A surface made largely of short and greasy side chains offers a binder few hydrogen-bonding partners, and arginines among them add charges that must be paired or left in water. That is the problem posed by this site on a STAS domain-containing protein from Micrococcales. The site is mostly helical, and it mixes leucine, alanine, valine and proline with several arginines and serines.

Target sequence: MATIVSAPDLTLTHPVTSIGLPSGGRLDAAAVLSLRGPVATAVADGPVLVLLDVSGVDGVSPSGIAGLLDLLRVVRSRGGDLRIFGASTAVQHAFTALGLDAVARVYGGHDEARGLLASRAS

The binder is a 118-residue nanobody, which starts as: ELQLVESGGGLVQAGGSLTVSCAASGFISSNYLMGWSRQAPGKERELVAYIHNNGFTLYEDTVKGRFTISRDNAKNTLYLQMNSLKPEDTAMYYCARYRLRALEYDYWGQGTQVTVSG

Structure prediction before any mutation:
């Protein structure tokens, strides 16, 4: 949550929150369960951009994929978006092989996921 | 319209093996995942395994190494080979198509019962 550029009202319209997964595990049912509270809190007051840091996980399970897609749907239904960053090569391969790139882009890092690298055009 | 019909369930002793099948009538495109889920009495439905059209598979930890998902494109049929069955594998087993673009599964069958006696 670095410095907000002097653009008016950015924090009131599209707040951004970052959430990370516990390190050393898998994107599985338990991991998704740990995200439900933070995501519910983040979307409670309106549209939000949720940045999900998956750099701590080294694999995925079907329940993890299903749960992640559920969270994405919840955030999008509230007018926001959920963006994923930090996937290892193995995790990125699984996301691509399962066709998740049709519904969610996986970004290289936090700033790219937030859109800071593309914010020049505003 | 896609219809999914599961079959092959039954009663098996613990340690045994069973294969369930899911016959699809209709089109299955590369924009979908196919998978197996299961639901034991009084419990929530849980995902078991996914397979993508390109052959990529994923398994829940509770079944990894014991269950194998596969498909036969010529027969439009999905299989779940279950080995080393345990009483806790007792459940109704459903196949489903999961539409990633819509973020929902949009078809599932009536299920086939697998009962593992100890």
């Amino acid at each position: 949550m670095a410095t907000i550029v002097s653009a008016p009202d950015l924090t009131l319209t599209h707040p951004v929150t970052s959430i990370g997964l516990p390190s050393g595990g898998r994107l599985d049912a338990a991991a998704v369960l740990s995200l439900r509270g933070p995501v519910a809190t983040a979307v409670a007051d309106g549209p939000v951009l949720v940045l999900l840091d998956v750099s701590g996980v080294d694999g995925v399970s079907p329940s993890g994929i299903a749960g992640l897609l559920d969270l994405l749907r919840v955030v999008r239904s509230r007018g926001g978006d959920l963006r994923i960053f930090g996937a290892s090569t193995a995790v990125q391969h699984a996301f691509t092989a399962l066709g998740l790139d049709a519904v969610a882009r996986v970004y290289g890092g936090h700033d790219e996921a937030r859109g800071l690298l593309a914010s020049r055009a505003s | 319209e896609l219809q999914l019909v599961e079959s092959g369930g039954g009663l098996v002793q613990a340690g045994g093996s069973l294969t369930v099948s899911c016959a699809a009538s209709g089109f299955i495109s590369s924009n979908y995942l196919m998978g197996w889920s299961r639901q034991a009495p009084g419990k929530e439905r849980e995902l078991v395994a996914y397979i993508h059209n390109n052959g990529f598979t994923l398994y829940e930890d509770t079944v990894k190494g014991r269950f194998t998902i596969s498909r036969d494109n010529a027969k439009n049929t999905l299989y779940l080979q279950m080995n080393s069955l345990k009483p806790e594998d007792t459940a109704m087993y459903y196949c489903a198509r999961y539409r990633l673009r819509a973020l929902e599964y949009d078809y599932w069958g009536q299920g086939t019962q697998v009962t593992v006696s100890g």

The structures and the effects on binding described here are computed, so they are plausible guesses and not measurements. Residues are numbered sequentially along each chain, not by an antibody scheme.

At the start, the binder's CDR2 covers two stretches of the target. Binder Tyr50 and Leu58 lie against target Pro62, while binder His52, Asn54 and Phe56 gather around target Ala97 and Leu98. In CDR3, binder Leu103 meets the helix carrying target Leu69, Leu72 and Arg73. Each mutant is built on the best design so far, called the template, and is judged against it. Every swap is in the binder.

## Mutant 1: L58M

The predicted effect of L58M on affinity is detrimental. Leu58 normally nestles against target Val60, Pro62 and Leu98, and with methionine there the binder cannot be placed reliably. Since methionine is also hydrophobic, leucine's branched shape may matter as well as its greasiness. The starting design remains the template.

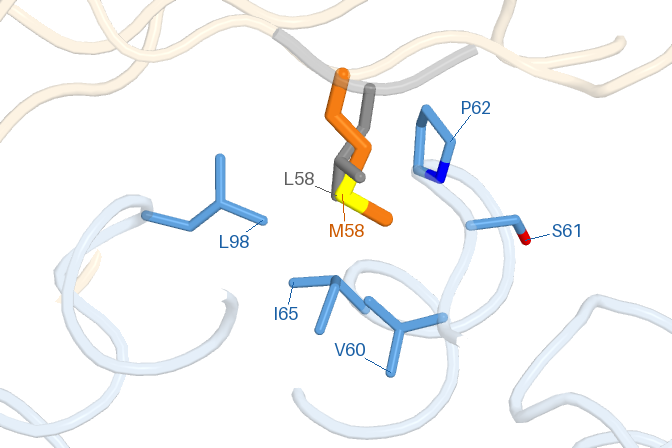
L58M beside target Val60, Pro62 and Leu98, with the old side chain gray, the new one orange and target residues blue. Each close-up shows one of several predicted models, with close polar atoms joined by dashes; some don't hold up in repeat predictions, and the text doesn't count them.

## Mutant 2: L58D

All told, the L58D mutant is predicted to bind the target more weakly. Again no dependable binding position emerges. Aspartate would bring a charge into the nonpolar surroundings of Leu58, probably giving up water for little in return. Leucine stays.

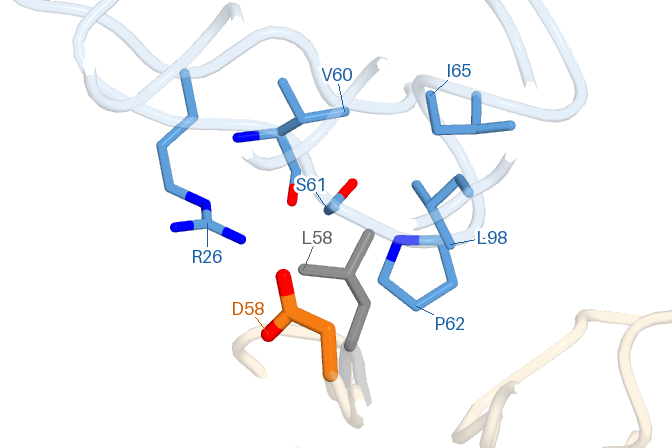
L58D among target Arg26, Val60, Pro62 and Leu98.

## Mutant 3: F56L+Y98H

After F56L+Y98H, the binder is expected to lose affinity relative to the template. Phe56 lies across target His93, Ala94, Ala97 and Leu98, whereas Tyr98 in CDR3 only grazes target Ala66. The mutant's placement is uncertain. Losing the broad phenyl ring is a plausible cause, but the swaps are not tested apart, and neither is kept.

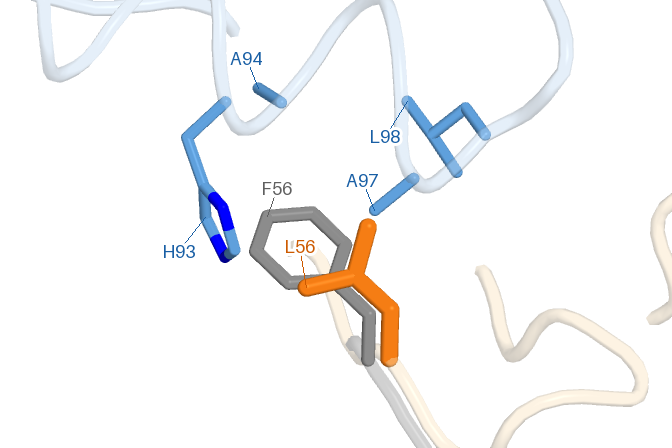
F56L next to target His93, Ala94, Ala97 and Leu98.

## Mutant 4: F56Y+L103M

For F56Y+L103M, the computed effect is favorable for binding. Tyr56 covers the same target residues as phenylalanine did. Met103 keeps target Leu72 and Arg73 but lets go of Leu69 and Val103, and binder Leu33 and Leu58 both slip off target Leu98. These contacts do not explain the gain, and neither swap can be credited alone. Both enter the template.

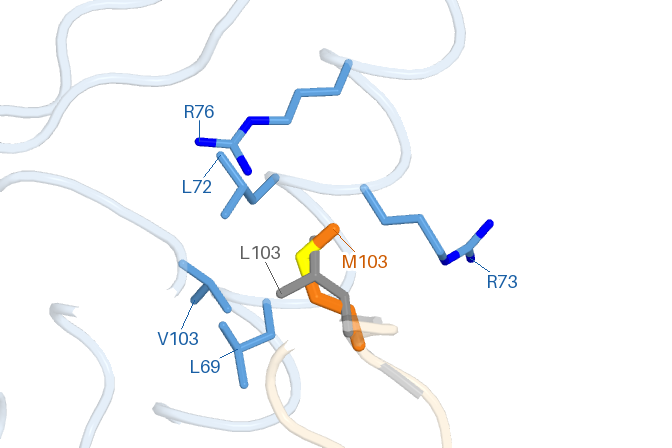
L103M with target Leu69, Leu72, Arg73, Arg76 and Val103.

## Mutant 5: Y50H+Y56K

Introduced into the template, Y50H+Y56K produces a large loss in predicted binding. Tyr50 rests on target Pro62 and Tyr56 on the helix around target Ala97, but the mutant yields no trustworthy complex. Trading these rings for a smaller, more polar ring and a charged chain probably weakens nonpolar packing. Both swaps are dropped.

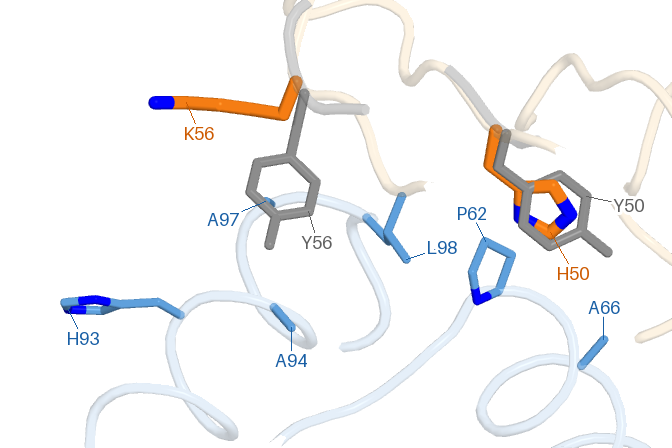
Y50H+Y56K with target Pro62, Ala66, Ala94, Ala97 and Leu98.

## Mutant 6: R99N+M103Y

The modelled effect of R99N+M103Y on affinity is beneficial. Position 99 in CDR3 makes no lasting contact with the target as either residue. Tyr103 retains the packing against target Leu72 and Arg73 and adds a hydrogen bond to target Arg76. A ring tipped with a hydroxyl seems well suited to a place where leucine meets arginine, although R99N may contribute indirectly. Both swaps are carried forward.

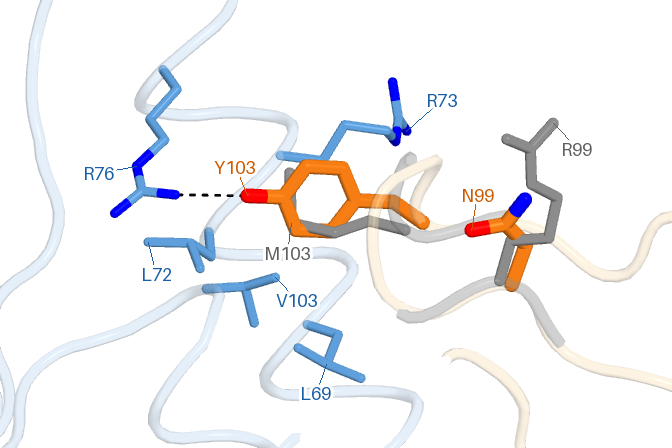
R99N+M103Y with target Leu69, Leu72, Arg73 and Arg76.

## Mutant 7: Y50F

All told, the Y50F mutant is predicted to bind more strongly. The ring stays against target Pro62 and loses touch with target Ile65, so no new contact accounts for the gain. The swap removes only a hydroxyl, which may have been costly to bury without a hydrogen-bonding partner on the target. Phe50 joins the template.

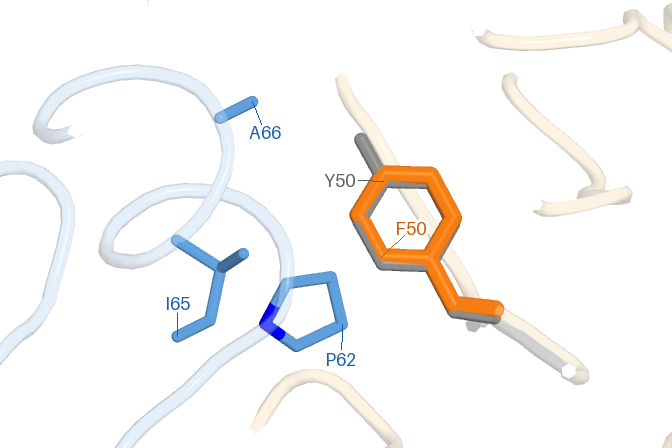
Y50F beside target Pro62, Ile65 and Ala66.

## Mutant 8: Y56D

After Y56D, the binder is expected to show a large loss in affinity. In the current template, Tyr56 spans target Ala94, Ala97 and Leu98, whereas aspartate reaches only Ala97. Binder Leu58 regains target Leu98, but that does not compensate. Alanines leave a low, nonpolar face on a helix, which a ring presumably covers much better than a short carboxylate can. Tyr56 stays.

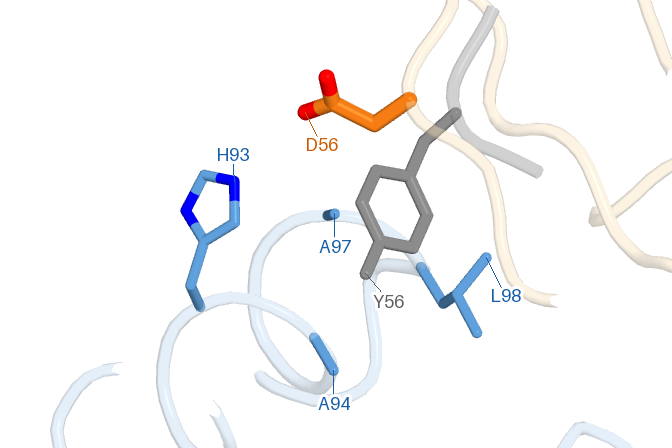
Y56D with target His93, Ala94, Ala97 and Leu98.

## Mutant 9: L58T+Y103S

For L58T+Y103S, the computed effect is strongly unfavorable for binding. Leu58 lines target Val60, Ser61 and Pro62, while Tyr103 now touches target Leu69, Leu72, Arg73 and Val103 and bonds to Arg76. With both replaced by small polar residues, the binder has no well-defined position. It probably loses packing in two regions at once, in unknown shares. The template stands.

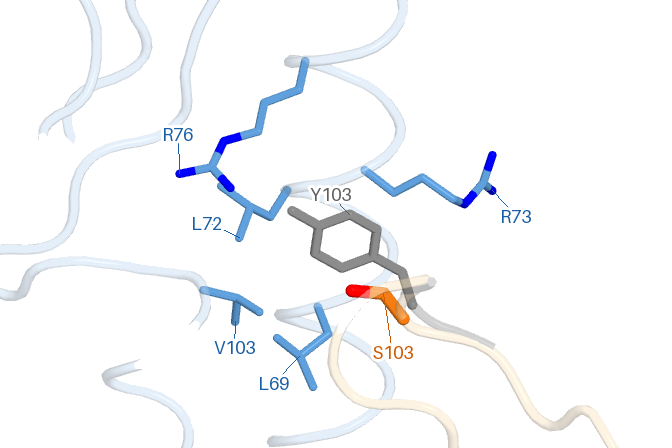
Y103S, laid onto the earlier design's pose, with target Leu69, Leu72, Arg73 and Arg76.

## Mutant 10: Y56D+L100T

Introduced into the template, Y56D+L100T produces a steep drop in modelled binding. Besides removing the ring at 56, it replaces the CDR3 leucine that leans on target Gly99, and no reliable complex results. Y56D is already very damaging alone, so this says little about L100T. Neither swap is kept.

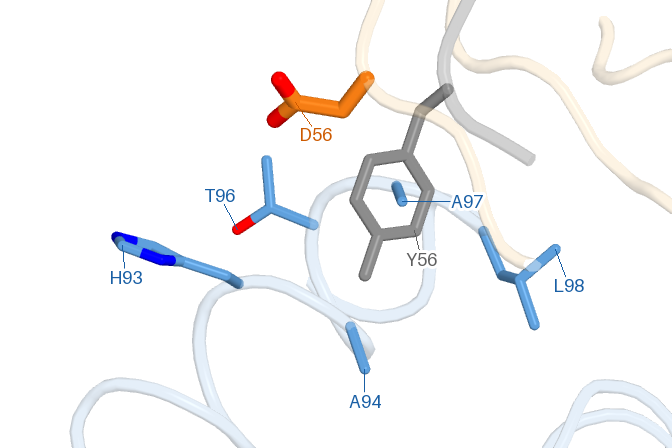
Y56D among target His93, Ala94, Thr96, Ala97 and Leu98.

## Mutant 11: L58W

The predicted effect of L58W on affinity is severely detrimental. Where leucine fits along target Val60, Ser61 and Pro62, tryptophan leaves the binder's placement unresolved. The indole may simply be too large. Together with L58M, this suggests that hydrophobicity alone is not enough here, and Leu58 remains.

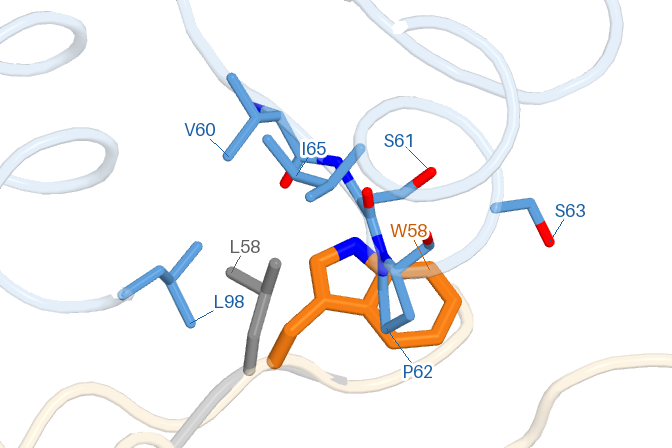
L58W, laid onto the earlier design's pose, with target Val60, Ser61, Pro62 and Leu98.

## Mutant 12: L58E+R101L

All told, the L58E+R101L mutant is predicted to bind far more weakly. The binder also sits differently on the target. Glu58 forms a salt bridge with target Arg78, away from leucine's former neighbors. In CDR3, Arg101 only brushed target Ala102 and Val103, but Leu101 lies against target Arg36 and Ala40, with a backbone hydrogen bond to Arg36. These attractive-looking contacts may merely signal that the original fit is spoiled. The template is unchanged.

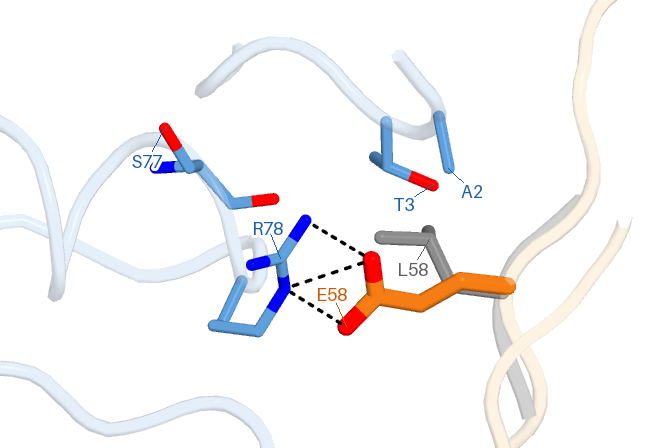
L58E, with the old binder laid onto the new pose, near target Ala2, Thr3, Ser77 and Arg78.

## Mutant 13: Y56F+R101S

After Y56F+R101S, the binder is expected to roughly match the template in affinity. Phe56 covers target Ala94, Ala97 and Leu98 just as tyrosine does, and Ser101 only skims target Val103. Unless the swaps offset each other, neither the hydroxyl at 56 nor the charge at 101 appears important. The template keeps Tyr56 and Arg101.

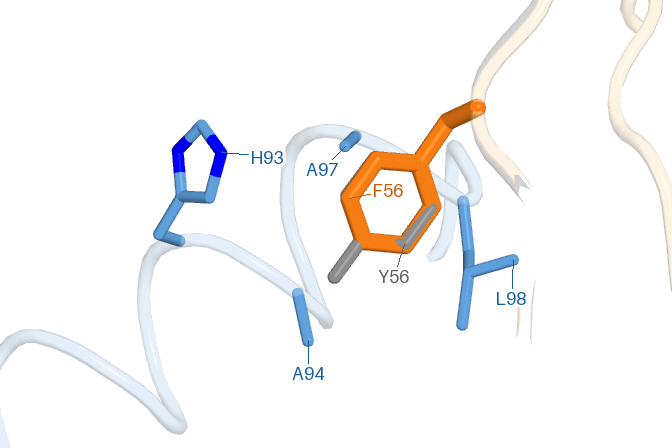
Y56F beside target His93, Ala94, Ala97 and Leu98.

## Mutant 14: F50L+Y56R

For F50L+Y56R, the modelled effect is highly unfavorable for binding. Leu50 still meets target Pro62, but Arg56 holds only target Ala97, losing Ala94 and Leu98. Other contacts shift too. Binder Leu47 gains a backbone hydrogen bond to target Ser63 and binder Leu58 reaches target Leu98, while binder Leu100 and Tyr103 lose target Gly99 and Leu69, respectively. The resemblance to Y56D points toward position 56, though F50L may share the blame. Both swaps are discarded.

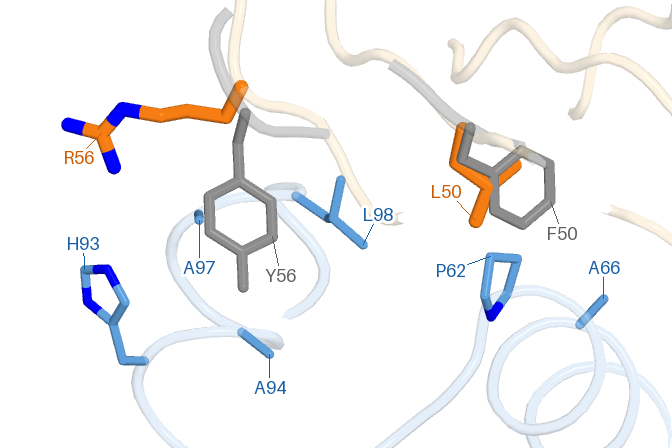
F50L+Y56R with target Pro62, Ala66, Ala94, Ala97 and Leu98.

## Mutant 15: H52W+N54I

Introduced into the template, H52W+N54I produces a large loss in predicted binding. His52 touches target Leu98, and Asn54 hydrogen-bonds to the backbone of target Ala97. In the mutant, Trp52 contacts both residues and makes its own bond to that backbone, while Ile54 has no stable partner. Binder Leu33, Leu58 and Leu100 lose target Leu98, Ser61 and Gly99, respectively. The bulky indole may displace its neighbors, or the asparagine may be hard to replace. Neither swap is adopted.

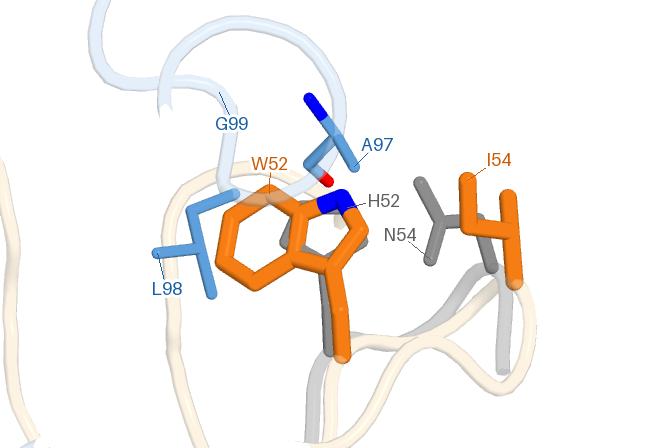
H52W+N54I next to target Ala97, Leu98 and Gly99.

## Mutant 16: Y56V

The computed effect of Y56V on affinity is detrimental. Valine keeps target Ala97 and Leu98 but falls short of Ala94. The loss is milder than with aspartate, which suggests that a small nonpolar residue does part of the ring's job. Tyr56 is retained.

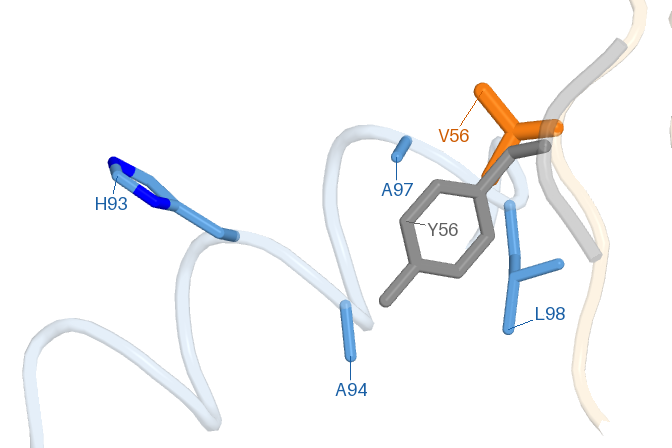
Y56V with target His93, Ala94, Ala97 and Leu98.

## What the target favors

The best design is mutant 7, which carries Y50F+F56Y+R99N+L103Y relative to the start and is predicted to bind far better.

Final sequence: ELQLVESGGGLVQAGGSLTVSCAASGFISSNYLMGWSRQAPGKERELVAFIHNNGYTLYEDTVKGRFTISRDNAKNTLYLQMNSLKPEDTAMYYCARYNLRAYEYDYWGQGTQVTVSG

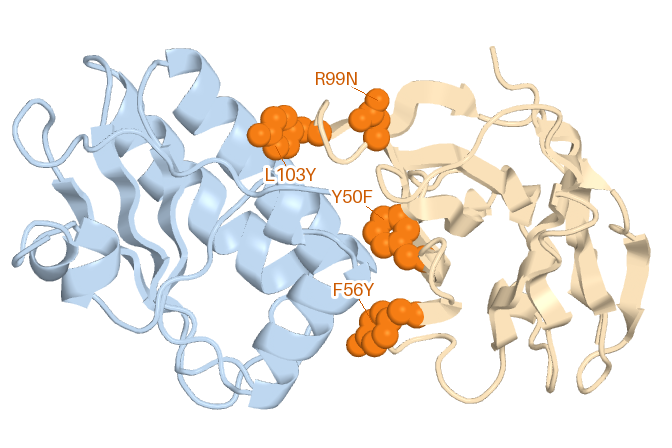
The whole final complex, with the target pale blue, the binder pale orange and the side chains that differ from the start as orange spheres.

The predictions favor a nonpolar CDR2 face with closely matched shapes. Binder position 56 does best with an aromatic ring, tyrosine or phenylalanine, over target Ala94, Ala97 and Leu98. Position 58 prefers leucine to everything else tried beside target Val60 and Pro62, and position 50 prefers phenylalanine to tyrosine against that proline. In CDR3, the favored design has tyrosine at 103, packing against the helix and bonding to target Arg76, though its benefit is seen only together with R99N.

Polar contacts accompany this packing. Binder Asn54 bonds to the backbone of target Ala97, and in the framework Glu60 bonds to target Ser63 and Asp61 pairs with target Arg26. No swap tests those framework contacts. Binder positions 99 and 101 engage the site little, if at all.

The predictions argue against charge at 56 or 58, a small side chain at 56, extra bulk at 58, small polar residues at 58 and 103 together, and replacing the His52 and Asn54 pair with larger hydrophobic residues.